Side-chain replacements in a minibinder against a Vibrio transcriptional regulator

The target is a helix-turn-helix transcriptional regulator from Vibrio, or possibly one domain of it. Its site is a mostly helical surface, with aromatic and small nonpolar side chains beside a patch of arginines. The binder is a 67-residue miniprotein that lays two helices against this surface.

Target sequence: MDQNLASTITESETAHFFGYSSSYFSKLFFRHFGRTFNAYVTHARIRQAKRLLAEQRQSKITHIAYCCGFNDVAYFSKVFKKKTGTTPAAYRQSY

Starting binder: SLREEVPRLIPVVKRALGNVDRAKAAGSSERTIDQAESALDRATIALAKVVAALQEEERRERRRRNQ

Predicted structure:
Amino acid sequence: MDQNLASTITESETAHFFGYSSSYFSKLFFRHFGRTFNAYVTHARIRQAKRLLAEQRQSKITHIAYCCGFNDVAYFSKVFKKKTGTTPAAYRQSY
Amino acid sequence: SLREEVPRLIPVVKRALGNVDRAKAAGSSERTIDQAESALDRATIALAKVVAALQEEERRERRRRNQ
Repeated sequence: MDQNLASTITESETAHFFGYSSSYFSKLFFRHFGRTFNAYVTHARIRQAKRLLAEQRQSKITHIAYCCGFNDVAYFSKVFKKKTGTTPAAYRQSY
Repeated sequence: SLREEVPRLIPVVKRALGNVDRAKAAGSSERTIDQAESALDRATIALAKVVAALQEEERRERRRRNQ
């Protein structure tokens, strides 16, 4: 019984999250992670870019940027350097 | 179809987050924690792409209605 009530609350939060308000999603995410969704996404994108640069040595930098959710390679390179201290190309060279 | 992707991906992100938290709490190896974080990162990126696509589609729908 109690699990059904907790499940109902979770489903209600999930339904609200899924399509009704990006503001509610941002608030819920911040509550659970202590940082904004946008900040968390950026960290996730850069961590994934590091993995792909090490693993996919023959892939174009533009392809890696796209796989990580960037749609502008110049912007990707700027964010990557800001977060890691080096360009994607130079980072890959160190491997 | 995009509106269905958000409710599909949210449980995936929540499960992946839980896996990271459990791995850290258990004192798992750095490799195990990195594998869990990699799965979370991929799910997070996928969700962000869907959310961005939905926002663009809603913008296009607004433009059509204003015509």

All structures and effects described here come from computation, and none has been measured in the laboratory. At the start, the binder's first helix rests on the target's Phe17, Phe18 and Phe33, while its second runs along the target from Phe37 to Arg51. Each mutant makes one replacement in the best design so far and is compared with that design.

Leu17Val shortens a side chain in the binder's first helix that rests on target Phe33. The mutant ranks about the same, so leucine stays. The binder shifts, bringing valine against target Tyr40 and breaking the salt bridge between binder Asp34 and target Arg51. Other contacts form, and the gains and losses may cancel.

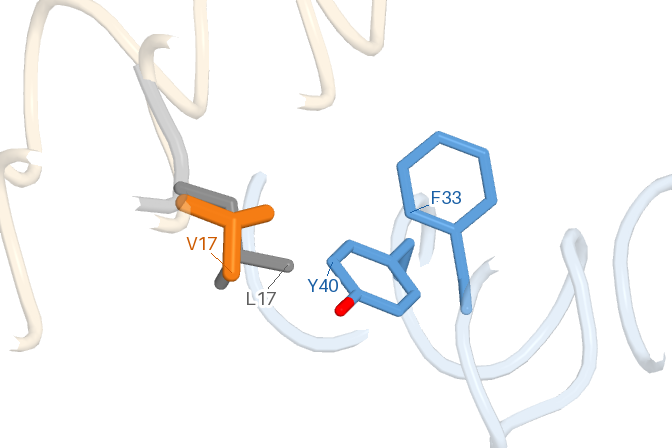
Leu17Val near target Phe33 and Tyr40, with the old binder laid onto the new pose, the old side chain gray, the new one orange and target residues blue. In every panel, a dashed line is a polar contact in that particular model; only those that persist from model to model count as bonds in the text.

Ile10Phe puts an aromatic ring in the first helix, where isoleucine touches the target's Phe17 and Phe18. Predicted affinity is higher, and this becomes the best design so far. The pose shifts, and the ring settles among target Phe25, Leu28, Phe29, His32 and Phe33. A broad, flat side chain probably fills this largely aromatic hollow more fully than isoleucine can.

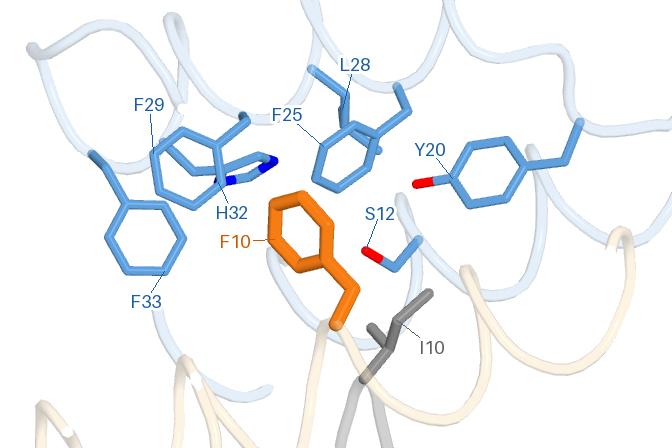
Ile10Phe with target residues including Phe25, Leu28, Phe29, His32 and Phe33.

Pro11Leu changes the neighboring binder residue, a proline with no lasting contact with the target. This mutant ranks higher, and the replacement is carried forward. Leucine reaches target Ile9, while the binder's Val6 and Pro7 gain contact with target Phe17. The added nonpolar surface may help, as may a more regular helix, since proline lacks the backbone hydrogen needed for a helical hydrogen bond.

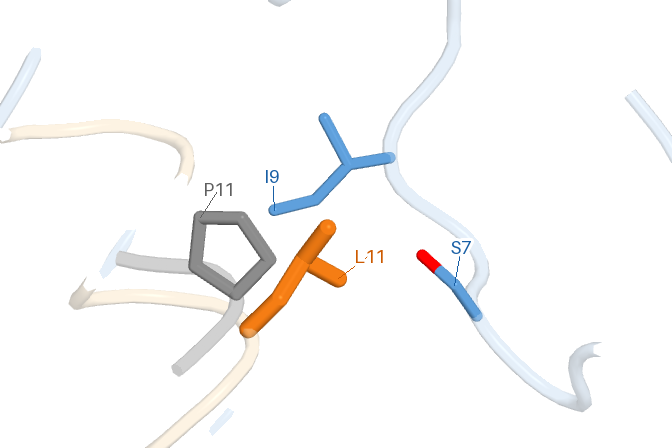
Pro11Leu beside target Ser7 and Ile9.

In the second helix, Leu47Val trims a side chain that lies against the target's Phe25 and Phe37. Predicted affinity is lower, so leucine is retained. Valine touches the same rings, but the binder's Val6 and Pro7 lose target Phe17. The shorter side chain may fill the space less well and alter how the first helix sits.

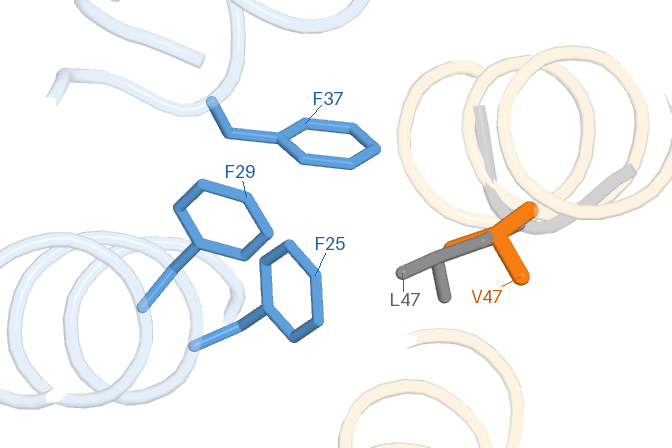
Leu47Val with target Phe25, Phe29 and Phe37.

Ser38Ala removes the hydroxyl from a second-helix residue that touches target Arg51. The ranking is essentially unchanged, and serine stays. Alanine touches the same arginine, which suggests that the hydroxyl adds little here.

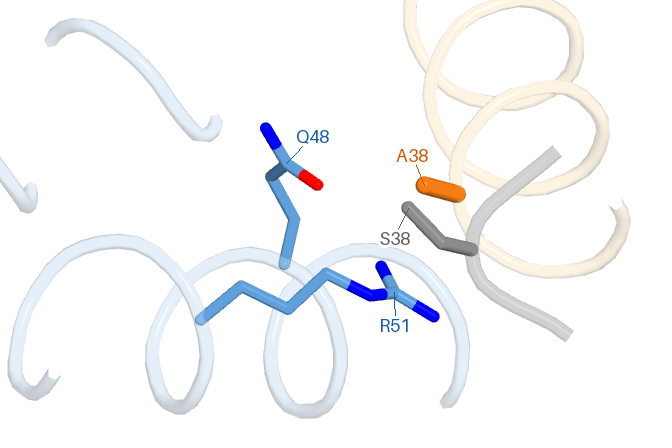
Ser38Ala near target Gln48 and Arg51.

Farther along the second helix, Leu54Phe enlarges a side chain that leans on Tyr20 in a target loop. Predicted affinity is about the same, and the replacement is not kept. The ring lies against target Ser21 and Ser22 instead. These small polar residues probably offer it little nonpolar surface to cover.

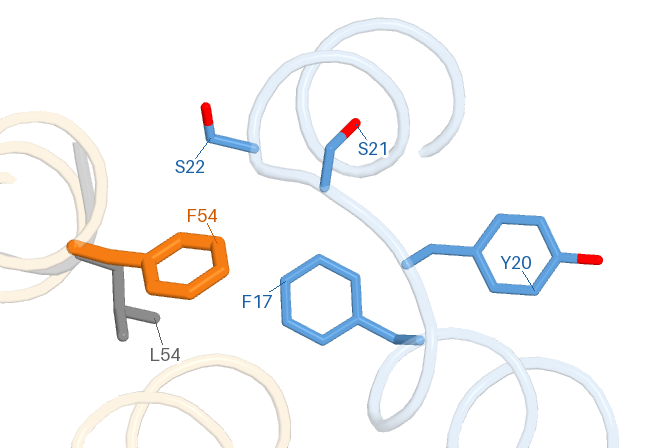
Leu54Phe with target Phe17, Tyr20, Ser21 and Ser22.

Phe10Gln puts a polar amide in place of the binder ring that now contacts target Ile9, Leu28, Phe29, His32 and Phe33. The mutant ranks far lower and is discarded. It cannot be placed reliably on the target, so its contacts are unknown. A likely explanation is that glutamine gives up the aromatic packing and finds few hydrogen-bond partners in so nonpolar a hollow.

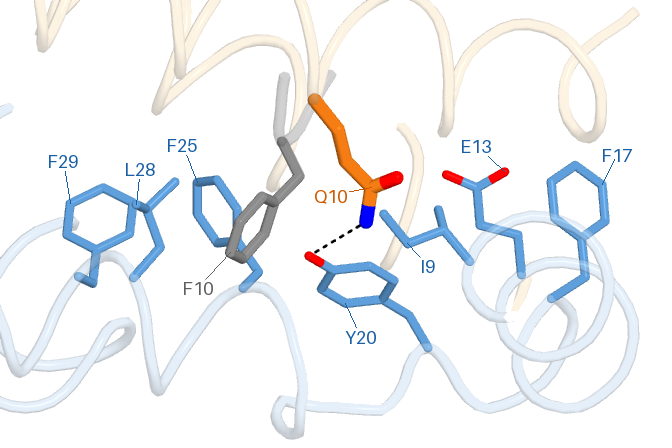
Phe10Gln with target residues including Ile9, Phe25, Leu28 and Phe29.

Arg42Lys exchanges one positive side chain for another in the second helix, where arginine only grazes target Gln48. Predicted affinity hardly moves, so arginine remains. Lysine sits more firmly against that glutamine, but the charge is the same and the contact seems too peripheral to matter.

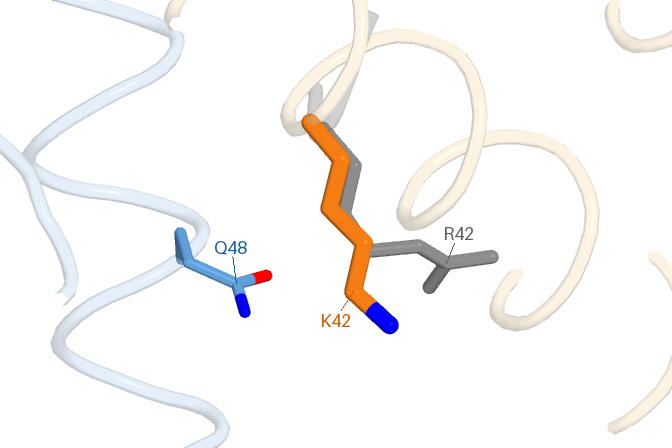
Arg42Lys beside target Gln48.

Leu54Ile moves the branch point of the binder side chain that rests on target Tyr20. This mutant ranks level with the best design so far and is not adopted. Isoleucine makes no persistent contact with the target, suggesting that leucine's contact with the tyrosine is worth little.

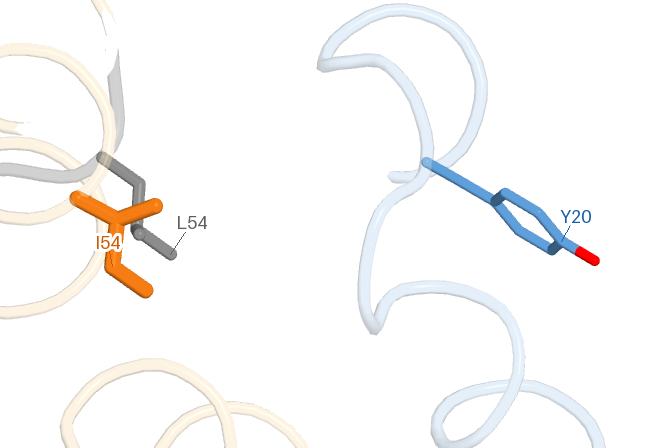
Leu54Ile near target Tyr20.

Glu58Tyr replaces a glutamate late in the second helix that touches target Tyr20 and hydrogen-bonds to target Ser22. Predicted affinity is much lower, and glutamate stays. The new tyrosine lies on target Phe18 without that hydrogen bond, and the binder's Arg3, Glu4 and Val6 all lose contacts. The bulky ring may both remove a polar anchor and unsettle the start of the first helix.

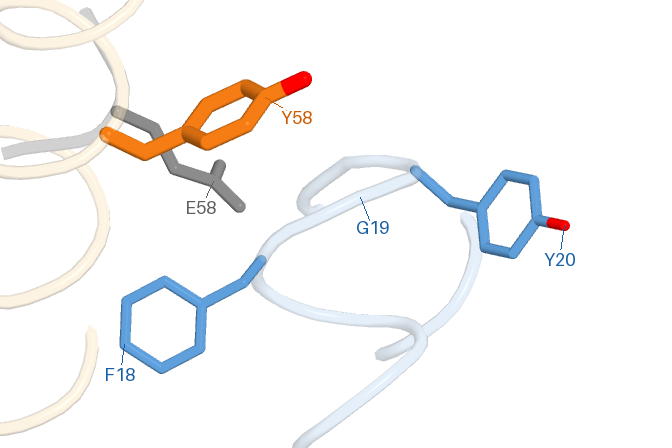
Glu58Tyr with target Phe18, Gly19 and Tyr20, the old binder laid onto the new pose.

Near the start of the first helix, Glu4Asp shortens an acidic side chain that touches target Phe18. There is no appreciable change in rank, and glutamate is kept. Aspartate loses steady contact with the target, so this meeting of a charged side chain and an aromatic ring appears dispensable.

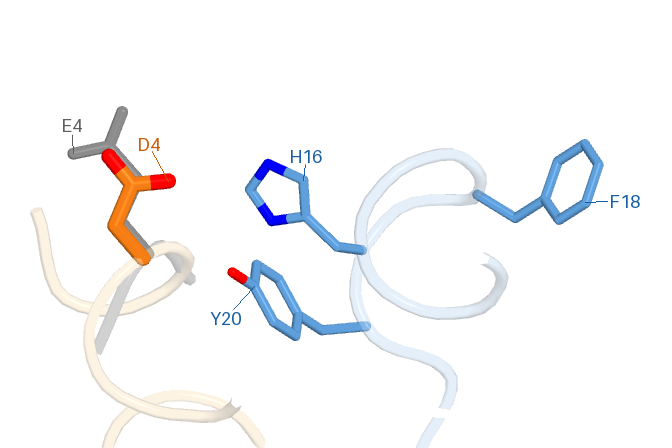
Glu4Asp near target His16, Phe18 and Tyr20.

Leu47Met puts a longer, unbranched side chain where the binder's leucine meets target Phe25 and Phe37. The mutant ranks lower and is set aside. Methionine keeps those contacts and also reaches target Phe29, so its own contacts do not explain the drop. Since valine also ranks lower, leucine's particular shape probably suits this space better than either a shorter or a more flexible chain.

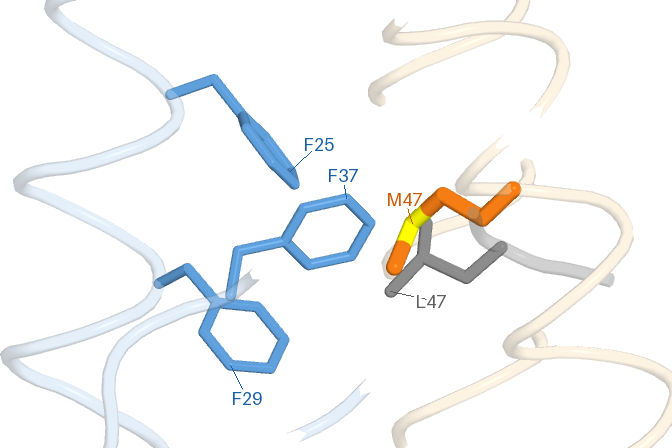
Leu47Met with target Phe25, Phe29 and Phe37.

Leu54Ala cuts the binder side chain lying on target Tyr20 down to a methyl group. Predicted affinity stays roughly where it was, and leucine remains. Alanine only brushes target Phe17. With phenylalanine, isoleucine and alanine all tolerated, this position seems to contribute little to the interface.

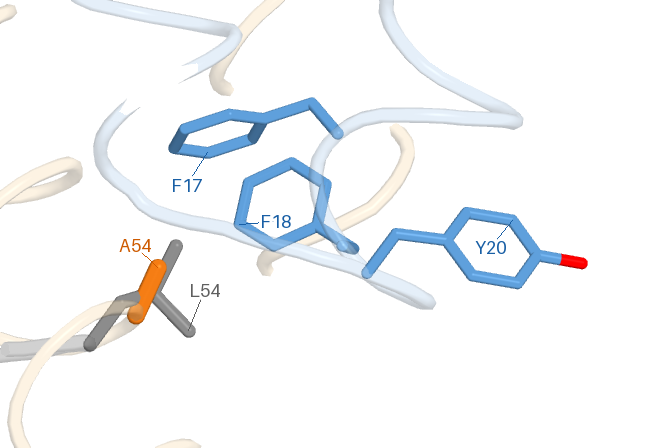
Leu54Ala near target Phe17, Phe18 and Tyr20.

Lys14Ile replaces a first-helix lysine that hydrogen-bonds to the target's Thr8 and His32 and lies against its Phe33. Predicted affinity is higher, and isoleucine joins Phe10 and Leu11 in the best design so far. It makes only glancing contact with target Thr14, while the binder's Leu54 and Gln55 gain contact with target Ser22. These contacts do not readily account for the gain. One possibility is that drawing lysine's charge out of water beside a nonpolar patch costs more than its hydrogen bonds return.

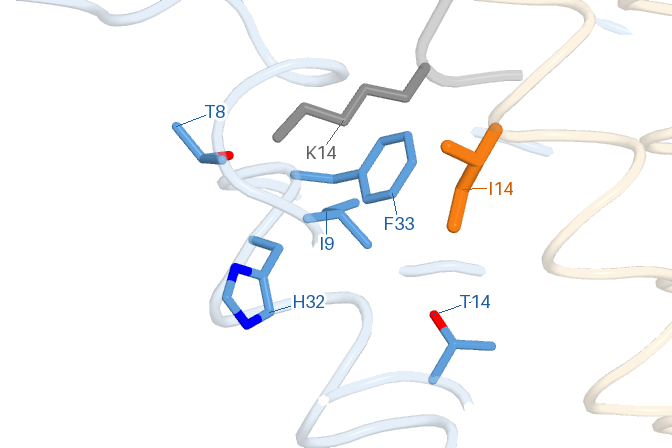
Lys14Ile with target Thr8, Ile9, Thr14, His32 and Phe33.

Thr32Ala changes a residue early in the second helix that has no regular partner on the target. The two designs rank about equally, so threonine stays. Alanine finds no partner either, as expected for a position outside the interface.

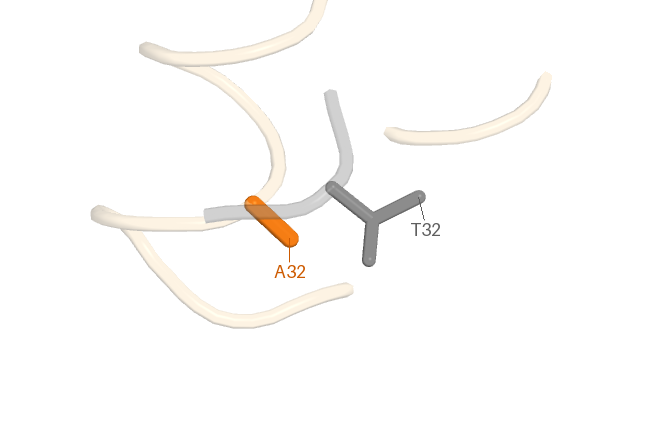
Thr32Ala, with no target residue close enough to be drawn.

Arg3Glu reverses a charge at the start of the first helix, where arginine hydrogen-bonds to the backbone of target Tyr20. This mutant ranks far lower, and arginine is retained. Glutamate loses the bond and scarcely reaches target Phe18. Arginine can donate a hydrogen bond to a backbone carbonyl and glutamate cannot, so the replacement probably releases a tether to the target loop.

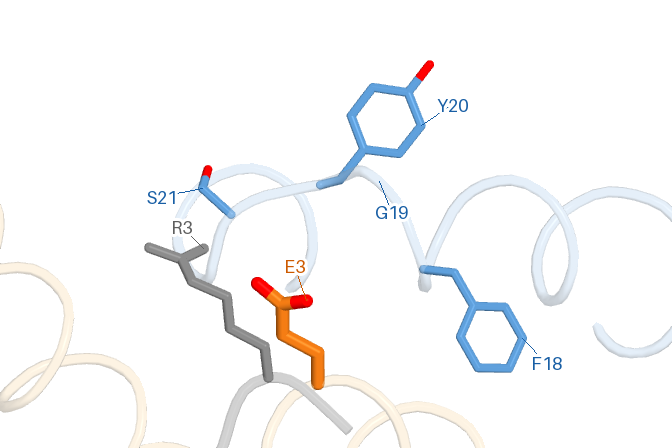
Arg3Glu beside target Phe18, Gly19, Tyr20 and Ser21.

Ala48Trp places a large double ring in the middle of the second helix, where alanine sits against target Phe37 and Val41. Predicted affinity is far lower, so alanine stays. No dependable arrangement of the complex emerges for this mutant. The binder and target helices probably approach too closely here to leave room for tryptophan.

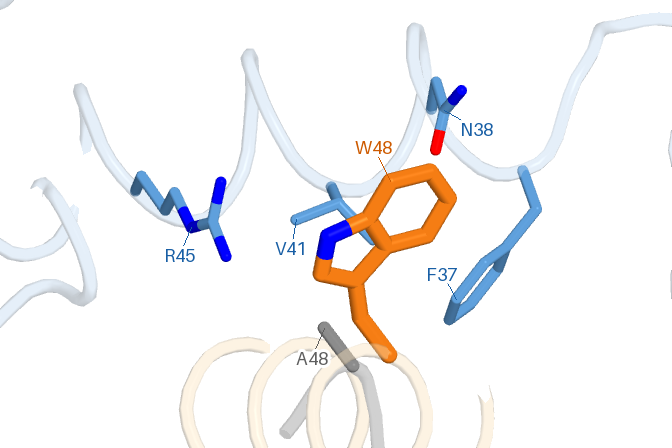
Ala48Trp laid onto the earlier design's pose, with target Phe37, Asn38, Val41 and Arg45.

The best design overall carries Ile10Phe, Pro11Leu and Lys14Ile, all in the first helix. It ranks far higher than the starting binder, and its interface is predicted with confidence.

Final binder: SLREEVPRLFLVVIRALGNVDRAKAAGSSERTIDQAESALDRATIALAKVVAALQEEERRERRRRNQ

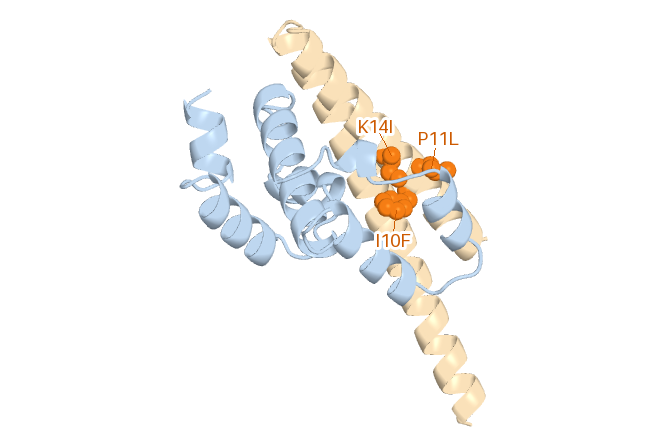
The whole final complex, with the target pale blue, the binder pale orange and the side chains changed by Ile10Phe, Pro11Leu and Lys14Ile as orange spheres.

Against this target, the predictions favor a closely fitted nonpolar center with polar anchors at its ends. In the binder's first helix, they favor phenylalanine at position 10, set among target Phe25, Leu28, Phe29 and Phe33, with leucine over proline at position 11 and isoleucine over lysine at position 14. In the second helix, they favor leucine at position 47 against target Phe25 and Phe37, and a small residue at position 48 against target Phe37 and Val41.

At one end, the favored anchors are binder Arg3, bonded to the backbone of target Tyr20, and binder Glu58, bonded to target Ser22. At the other, the modelled complex pairs binder Asp34 with target Arg51, and binder Asp41 with target Arg47 and Arg51, although no mutant tests these aspartates directly. Binder positions 4, 17, 32, 38, 42 and 54 tolerate the replacements tried without benefiting from them. The predictions argue against a polar side chain at position 10, valine or methionine at 47, bulk at 48, an acid at 3 and tyrosine at 58.